Mutating a nanobody against the repressor GlcR

Target, the HTH-type transcriptional repressor GlcR: MLKAERHKYILGKLKEDSRVITTDLAMHLDLSEDTIRRDLNELNGKKFLKKVYGGGIQITDNHPTIFDFIITSEDEKIKIATKALPLLHDGQVIIMSGGSTNLVFAKLIPPSLRATIYTYSLRIAMQLSQHPNIDIIFIGGKMQKNAMVTIGMDVIKVVSKIKADICFIGASGINIQQGLTEIDYEVSIVKKAMMEASDKVVTMFACNKLNTKVPHVVCELSQLSTIVTDLNPKDPRLDEYWKSGVSIL

Starting binder, a nanobody: QVQLQESGGGLVAAGGSLRLSCAASGNISRLLLMGWYRQAPGKERELVASIIIEGYAHYADSVKGRFTISRDNAKNTVYLAMASLKPEDTAVYYCAASKELISVALWDKPDEYDYWGQGTQVTVSS

A model of the two together, with the target as the first chain:
Amino acid sequence: MLKAERHKYILGKLKEDSRVITTDLAMHLDLSEDTIRRDLNELNGKKFLKKVYGGGIQITDNHPTIFDFIITSEDEKIKIATKALPLLHDGQVIIMSGGSTNLVFAKLIPPSLRATIYTYSLRIAMQLSQHPNIDIIFIGGKMQKNAMVTIGMDVIKVVSKIKADICFIGASGINIQQGLTEIDYEVSIVKKAMMEASDKVVTMFACNKLNTKVPHVVCELSQLSTIVTDLNPKDPRLDEYWKSGVSIL
Amino acid sequence: QVQLQESGGGLVAAGGSLRLSCAASGNISRLLLMGWYRQAPGKERELVASIIIEGYAHYADSVKGRFTISRDNAKNTVYLAMASLKPEDTAVYYCAASKELISVALWDKPDEYDYWGQGTQVTVSS
């Protein structure tokens, strides 16, 4: 593929999605991440995009705050994922949802872990495909393209037959009254099935998800085993969450 | 635009100790991964240890229990404390870094690191 064709693809994807992610581009184009990084540097120098950590964002008006916020939150996700690593043990059967926090978590899993991981997330499955000791099972089905996850009855049928030790569910929002919430209805149904298939339910999210709501309830706080955030567990913002009986890390 | 400078190498007797340092300068914000590689004569460059900004570290099997990696994020410096040194630890030690989060399963792949130091020689005499 010619460089001009790669750059046209990158800019087209940026226009469609308002952002591009280095790992996603490398995957889609079947190229090294170094090649994509060089392309993004060149496009940024020509002012066709703004290069940020892990990708590029659209140069639109003077209000790029949403994308700056998203990129800055990766440091928070590393902190969250690192806290969650002790929950992993050899021999576990694990279910992982999609989402950027779970993707960071997947990147941090030690090569020595011997486990079985089911996922309906294409990104998680790809991330774990090179892990030397994880038996990765990708659950196929209809692709929800925005999140690159599978959805629908095919996924629910497989998930419902799993007896997992632990699942890791990302959050679109969490609050005292409604519990864990999800913005996409069909994804919420898969997450409910994950929770029901698992002995322990762990949710990982940055503190900006606290006291927020989105339309589709996944579960009440009492159905969670562990919450993992970037906050100190003694932070007063977590006091009402502790009262639900959930463990917080 | 990131420069890595190693120090602390030298000659040491077997069983001895050394502490390597690597200071980063230039556009050093968000150095998420820092680590140490080594290359003995006639051998490929191999991972010794790497550490992310949150302090999570991974070590090669050959150095576990003898070497300790740490970092000082305020100084943008990574350290390698080497104890119980053996003649087979003789190599040029290179500092490496990345501004991107790399899967731990790939930390042993030199091509995944964006920045490299010039190296510092460690020689362990019998």
């Amino acid at each position: 593929m010619l460089k001009a064709e790669r750059h046209k693809y990158i800019l087209g994807k940026l226009k469609e999605d308002s952002r591009v992610i280095t790992t996603d581009l490398a995957m889609h184009l079947d190229l090294s991440e170094d090649t994509i990084r060089r392309d993004l540097n060149e496009l940024n120098g020509k002012k066709f995009l703004k290069k940020v950590y892990g990708g590029g964002i659209q140069i639109t008006d003077n209000h790029p705050t949403i994308f700056d916020f998203i990129i800055t939150s990766e440091d928070e996700k590393i902190k969250i994922a690192t806290k969650a690593l002790p929950l992993l043990h050899d021999g576990q059967v694990i279910i992982m949802s999609g989402g950027s926090t779970n993707l960071v978590f997947a990147k941090l899993i030690p090569p020595s872990l011997r486990a079985t991981i089911y996922t309906y997330s294409l990104r998680i499955a790809m991330q774990l495909s090179q892990h030397p000791n994880i038996d990765i099972i990708f659950i196929g089905g209809k692709m929800q393209k925005n999140a690159m996850v599978t959805i629908g009855m095919d996924v629910i049928k497989v998930v419902s037959k799993i007896k997992a030790d632990i699942c890791f569910i990302g959050a679109s929002g969490i609050n005292i009254q409604q519990g864990l919430t999800e913005i996409d209805y069909e994804v919420s149904i898969v997450k409910k099935a994950m929770m029901e298939a698992s002995d322990k339910v762990v949710t990982m999210f940055a503190c900006n998800k606290l006291n927020t709501k989105v339309p589709h309830v996944v579960c009440e706080l009492s159905q969670l085993s562990t919450i993992v955030t970037d906050l100190n567990p003694k932070d007063p913002r977590l006091d009402e969450y502790w009262k639900s009986g959930v463990s917080i890390l | 635009q990131v420069q890595l400078q190693e120090s602390g190498g030298g000659l040491v007797a077997a069983g001895g100790s050394l502490r390597l340092s690597c200071a980063a300068s230039g556009n050093i914000s968000r150095l998420l991964l820092m680590g140490w590689y080594r290359q003995a004569p006639g051998k490929e460059r191999e991972l010794v240890a790497s550490i992310i900004i949150e302090g999570y570290a991974h070590y090669a099997d050959s150095v576990k229990g003898r070497f300790t990696i740490s970092r000082d994020n305020a100084k943008n410096t990574v350290y390698l404390a080497m104890a119980s040194l053996k003649p087979e630890d003789t190599a040029v030690y290179y500092c490496a870094a990345s501004k991107e989060l790399i899967s731990v399963a790939l930390w042993d792949k030199p091509d995944e690191y964006d920045y490299w130091g010039q190296g510092t020689q460690v020689t362990v005499s019998s």

The site is a mostly helical surface of GlcR, including the stretches E74 to L85 and V104 to L108, plus Q127, Q130 and the loop residues P111, H131 and P132. Numbering is sequential along each chain and follows no antibody scheme. Every structure and every effect on binding here is computed, not measured. Each trial mutates the parent, meaning the best design so far. Mutated residues always belong to the binder.

1. In CDR2, E54 lies against the target's I78 and K79. In CDR3, A105 only grazes the target's P111, Q130, H131 and P132. With E54I+A105V, would the complex be more or less stable? Prediction: more stable. I54 rests on I78 and T82, V105 packs against the residues alanine grazed, and the binder's Y56 gains packing and a backbone hydrogen bond with the target's L108. A snugger nonpolar fit probably helps, though neither mutation can be credited alone. This variant becomes the parent.

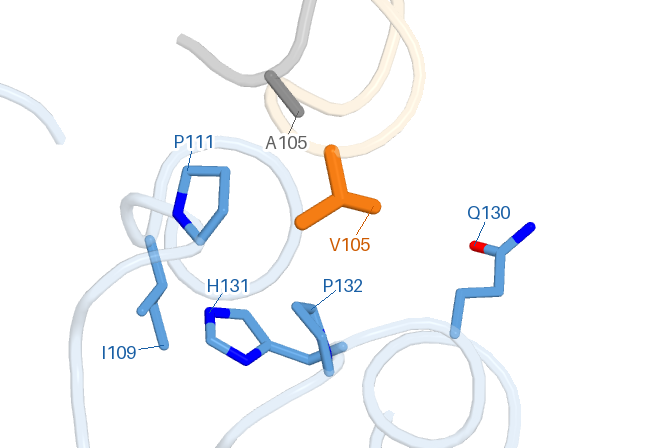
A105V beside the target's P111, Q130, H131 and P132, with the old side chain gray, the new one orange and target residues blue. Dashes in these pictures mark polar contacts in a single prediction; the text counts only contacts that most of the models share.

2. Y56 in CDR2 covers the target's T82, L85 and L108 and hydrogen bonds to the L108 backbone. Is binding worse or better with Y56I? Prediction: worse. I56 keeps only T82, and the binder's I52 also loses L108. Isoleucine has no hydroxyl and seems too short to span this patch. The parent stays.

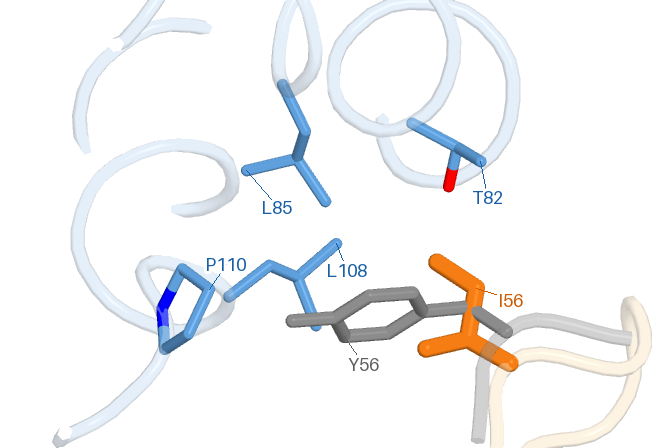
Y56I with the target's T82, L85 and L108.

3. I54 touches the target's I78 and T82. The binder's V104, in CDR3, packs against the target's L108 and P111 and makes a backbone-to-backbone hydrogen bond with K107. Which direction does binding move with I54E+V104Y? Prediction: downward. The binder shifts, E54 returns to I78 and K79, Y104 merely brushes K107, and Y56 loses L108. Tyrosine may be too large for valine's place, although the reversal at 54 could contribute. Both mutations are dropped.

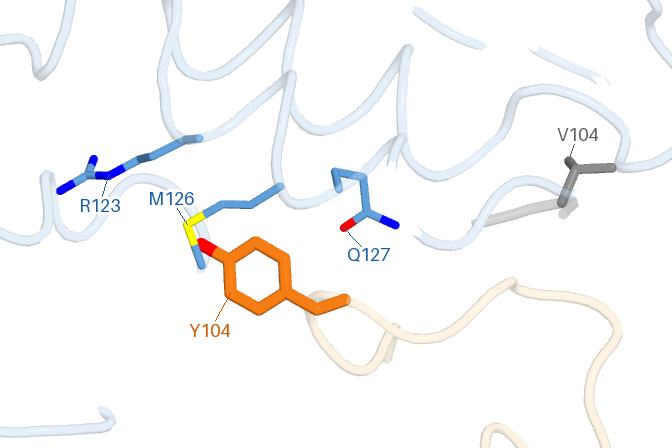
V104Y with the target's R123, M126 and Q127, the old binder laid onto the new pose.

4. In CDR2, I52 packs against the target's L108, and H58 against P111. Does I52Q+H58F make the binder stickier? Prediction: no, far less sticky. F58 still meets P111, but Q52 hardly reaches I78 or L108. The binder's L101 gains E74, while its residues 54, 104 and 105 lose packing. A polar amide facing nonpolar side chains is a plausible cause, but it is not tested alone. The parent stays.

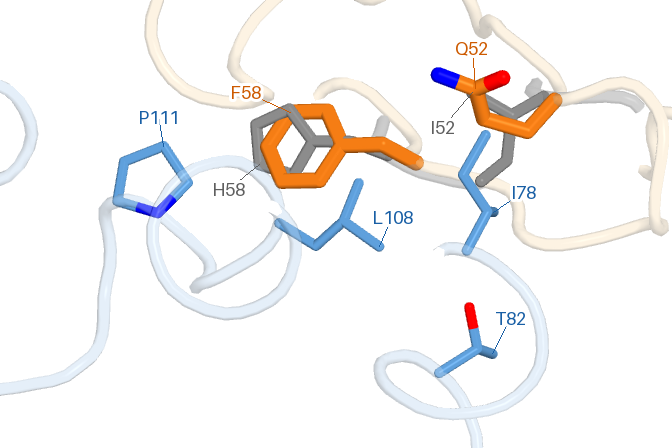
I52Q+H58F with the target's I78, T82, L108 and P111.

5. V105 sits against the target's P111, Q130, H131 and P132, while its neighbor L106 skims Q130. Is V105M+L106Y worse at binding than the parent? Prediction: yes, much worse. Y106 hydrogen bonds to Q130, but M105 loses both prolines and Y56 loses its packing on L108. The new bond apparently cannot make up for the lost packing. Neither mutation is kept.

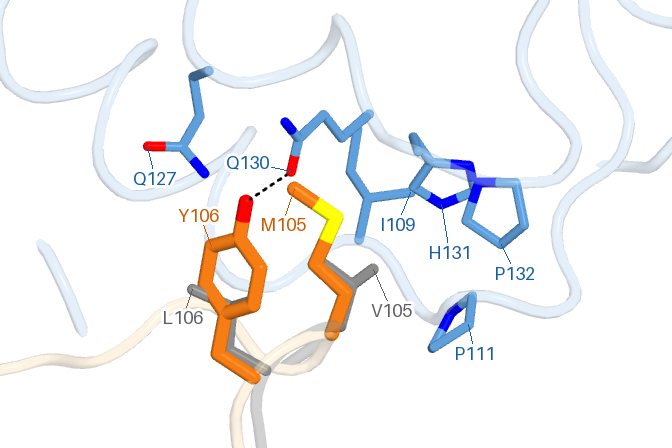
V105M+L106Y with the target's P111, Q130, H131 and P132.

6. In CDR3, E100 has no steady contact with the target, and L106 only skims its Q130. With E100D+L106S, would the complex be more or less stable? Prediction: far less stable. No reliable binding pose emerges. The old contacts do not explain this, though these residues might support the loop's shape. The parent stays.

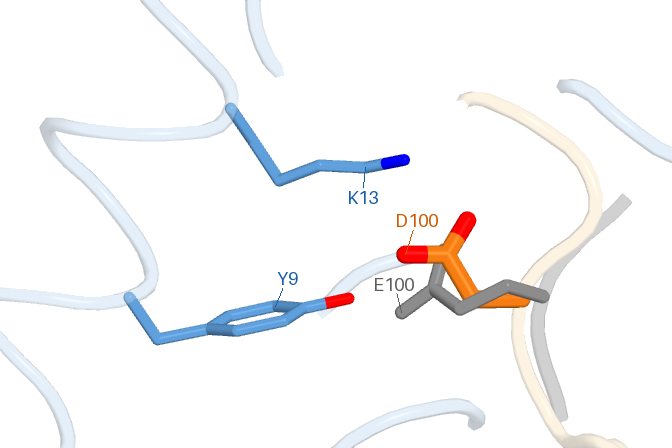
E100D with the target's Y9 and K13, the variant laid onto the parent's pose.

7. S29 in CDR1 lightly touches the target's M27 and D30, and I54 packs against I78 and T82. Is binding worse or better with S29P+I54P? Prediction: better. Neither proline holds a steady contact, but the binder's I53 takes over I78 and T82. H58 and the binder's V104 lose P111, and V105 loses P132. The contacts alone do not account for the gain; proline's restricted backbone may steady one or both loops. This variant becomes the parent.

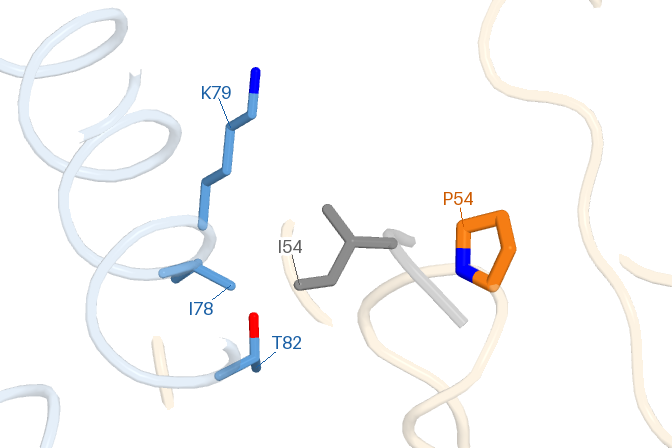
I54P with the target's I78, K79 and T82.

8. R30 in CDR1 forms a salt bridge with the target's D75, and Y56 spans T82, L85 and L108. Which direction does binding move with R30L+Y56D? Prediction: sharply downward. The binder cannot be placed with confidence. Leucine cannot form the salt bridge, and aspartate would bring charge to a leucine patch, so either could be responsible. Both are discarded.

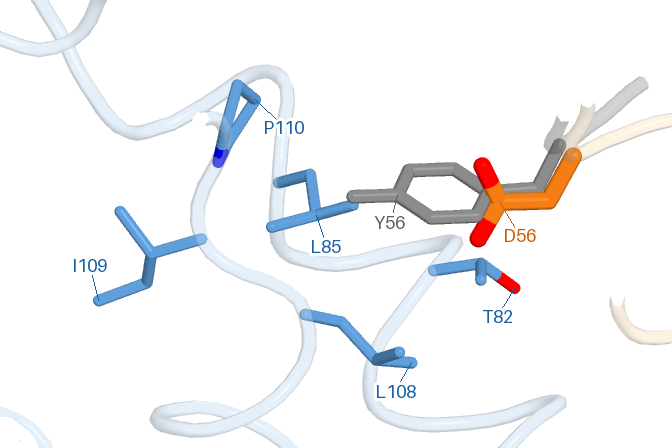
Y56D with the target's T82, L85 and L108, the variant laid onto the parent's pose.

9. I53 in CDR2 touches the target's I78 and T82. S103 in CDR3 lies against the target's K107 and hydrogen bonds to its backbone and to Q127. Does I53L+S103P make the binder stickier? Prediction: no, about equally sticky. L53 keeps only I78. P103 gives up the hydrogen bonds but packs against K107 and Q127, and H58 and the binder's V104 regain P111. Gains and losses may cancel. The parent stays.

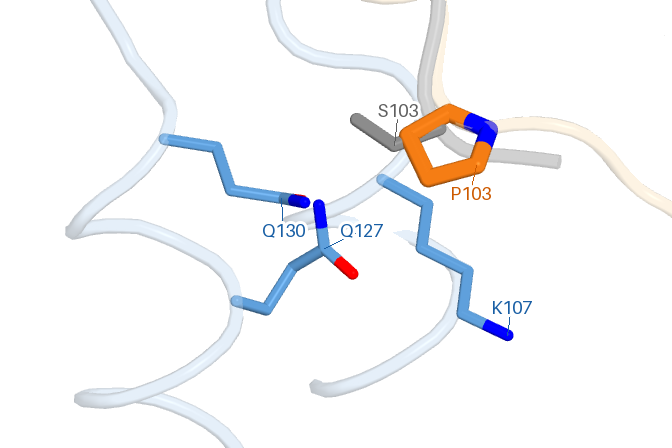
S103P with the target's K107, Q127 and Q130.

10. P54 has no lasting target contact, and S103 still hydrogen bonds to the target's K107 and Q127. Is P54E+S103P worse at binding than the parent? Prediction: no, it is better. E54 lies across I78, K79 and T82, while I53 leaves I78 and T82 and the binder's L32 leaves E74. P103 packs as in trial 9, and H58 and the binder's V104 again recover P111. Since S103P now gives a different result, its partner mutation seems to matter. This variant becomes the parent.

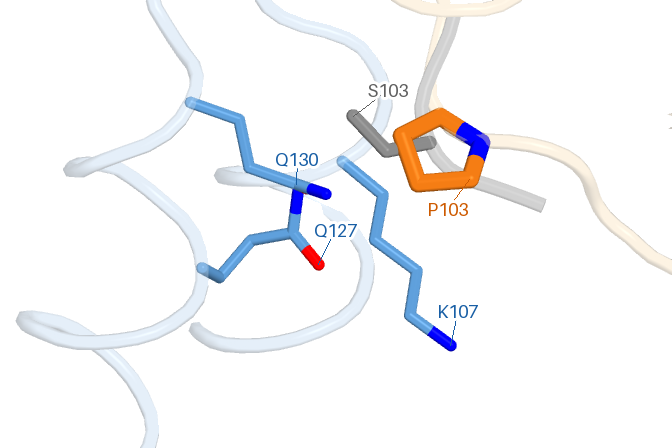
S103P with the target's K107, Q127 and Q130.

11. L106 remains at the rim, just reaching the target's Q130. With L106F, would the complex be more or less stable? Prediction: about equally stable. F106 packs against Q130, but V105 loses that contact, so the ring seems only to replace its neighbor's contribution. Leucine stays.

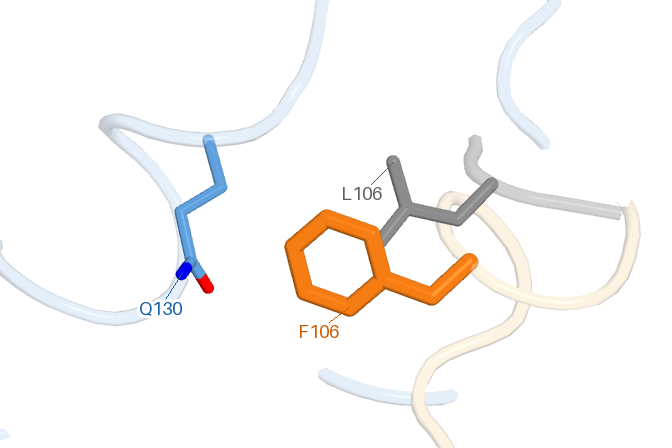
L106F with the target's Q130.

12. L32 in CDR1 touches the target's I78, and V105 touches P111, Q130 and H131. Is binding worse or better with L32F+V105W? Prediction: neither; about unchanged. F32 adds E74, and I52 gains I78. W105 leaves P111 and spreads over the target's A106, K107, Q127, L128 and Q130 to P132. There is evidently room for rings, but broader contact brings no predicted gain. The parent stays.

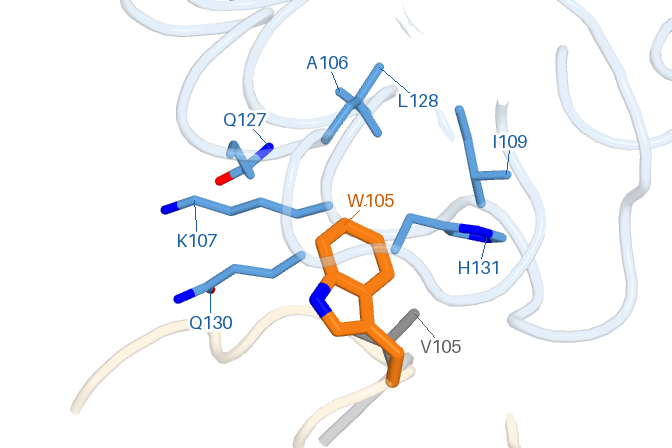
V105W with the target's A106, K107, Q127, L128, Q130 and H131.

13. P103 packs against the target's K107 and Q127, and L106 grazes Q130. Which direction does binding move with P103K+L106V? Prediction: steeply downward. The model finds no convincing pose. Lysine may repel K107 and loosen the loop, but trial 6 also put a smaller residue at 106, so that change is suspect too. Neither is kept.

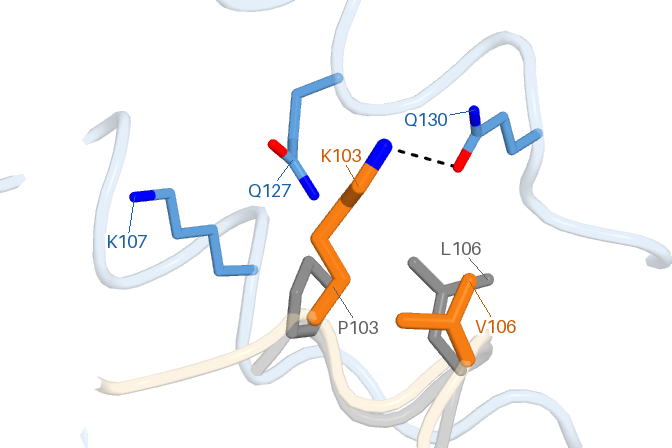
P103K+L106V with the target's K107, Q127 and Q130.

14. L101 in CDR3 nestles against the target's I78 and V104. Does L101R make the binder stickier? Prediction: no, far less sticky. This mutation alone leaves the pose uncertain. Arginine probably forces a long, charged side chain into a hydrophobic spot near the target's K107. Leucine stays.

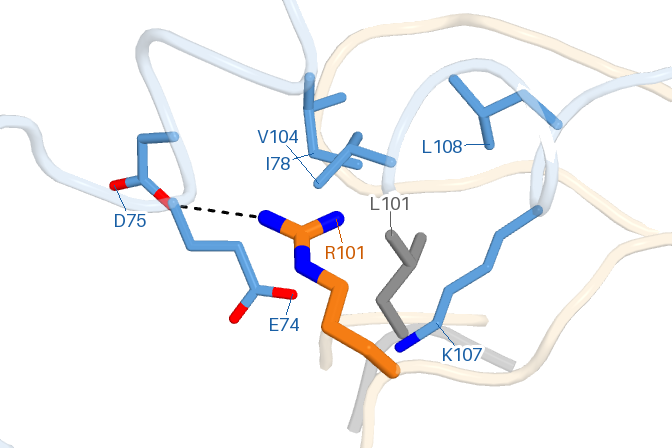
L101R with the target's E74, D75, I78, V104, K107 and L108.

15. E54 lies across the target's I78, K79 and T82. Is E54T worse at binding than the parent? Prediction: no, it is better. T54 keeps that packing and adds a hydrogen bond to T82. Threonine's methyl and hydroxyl likely suit this partly nonpolar, partly polar surface. The mutation is kept.

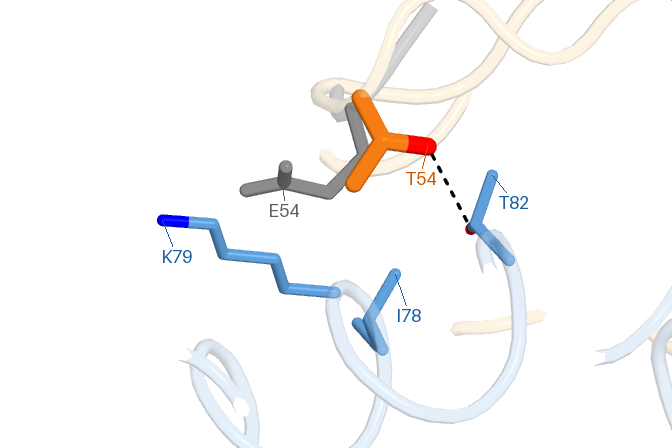
E54T with the target's I78, K79 and T82, the old binder laid onto the new pose.

The best design is the trial 15 variant, which differs from the start by S29P+E54T+S103P+A105V. It is predicted to bind far better than the starting nanobody, with a confidently modelled interface.

Final binder: QVQLQESGGGLVAAGGSLRLSCAASGNIPRLLLMGWYRQAPGKERELVASIIITGYAHYADSVKGRFTISRDNAKNTVYLAMASLKPEDTAVYYCAASKELIPVVLWDKPDEYDYWGQGTQVTVSS

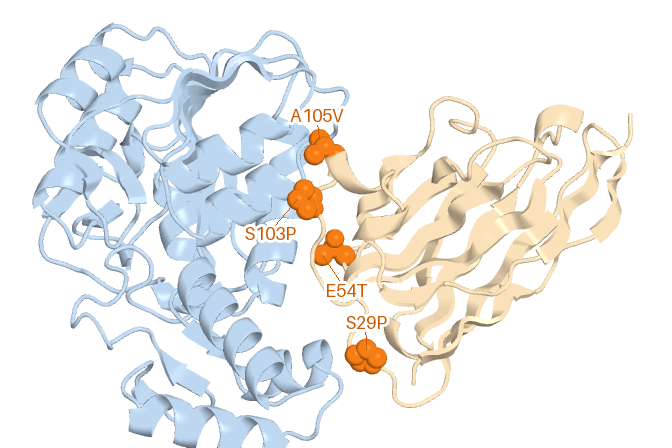
The final complex, with the target pale blue, the binder pale orange and side chains that differ from the start as orange spheres.

For this target, the predictions favor nonpolar side chains over its I78, V104, L108 and P111, supplied by the binder's L32, I52, I53, L101 and V104, with H58 also on P111. Single mutations give the clearest support: leucine over arginine at 101, tyrosine over isoleucine at 56, and threonine over glutamate at 54, where Y56 and T54 each combine packing with a hydrogen bond. Less directly, the predictions favor R30 facing the target's acidic D24, E74 and D75, proline at 103 against K107 and Q127, and valine at 105 against P111, Q130 and H131.

The main thing to avoid is charged or strongly polar side chains on the hydrophobic patch. Paired mutations also caution against bulk at the binder's 104, whose backbone bonds to the target's K107, and against lysine at 103 or a smaller residue at 106. Phenylalanine at 106, or rings at 32 and 105 together, are tolerated without predicted benefit.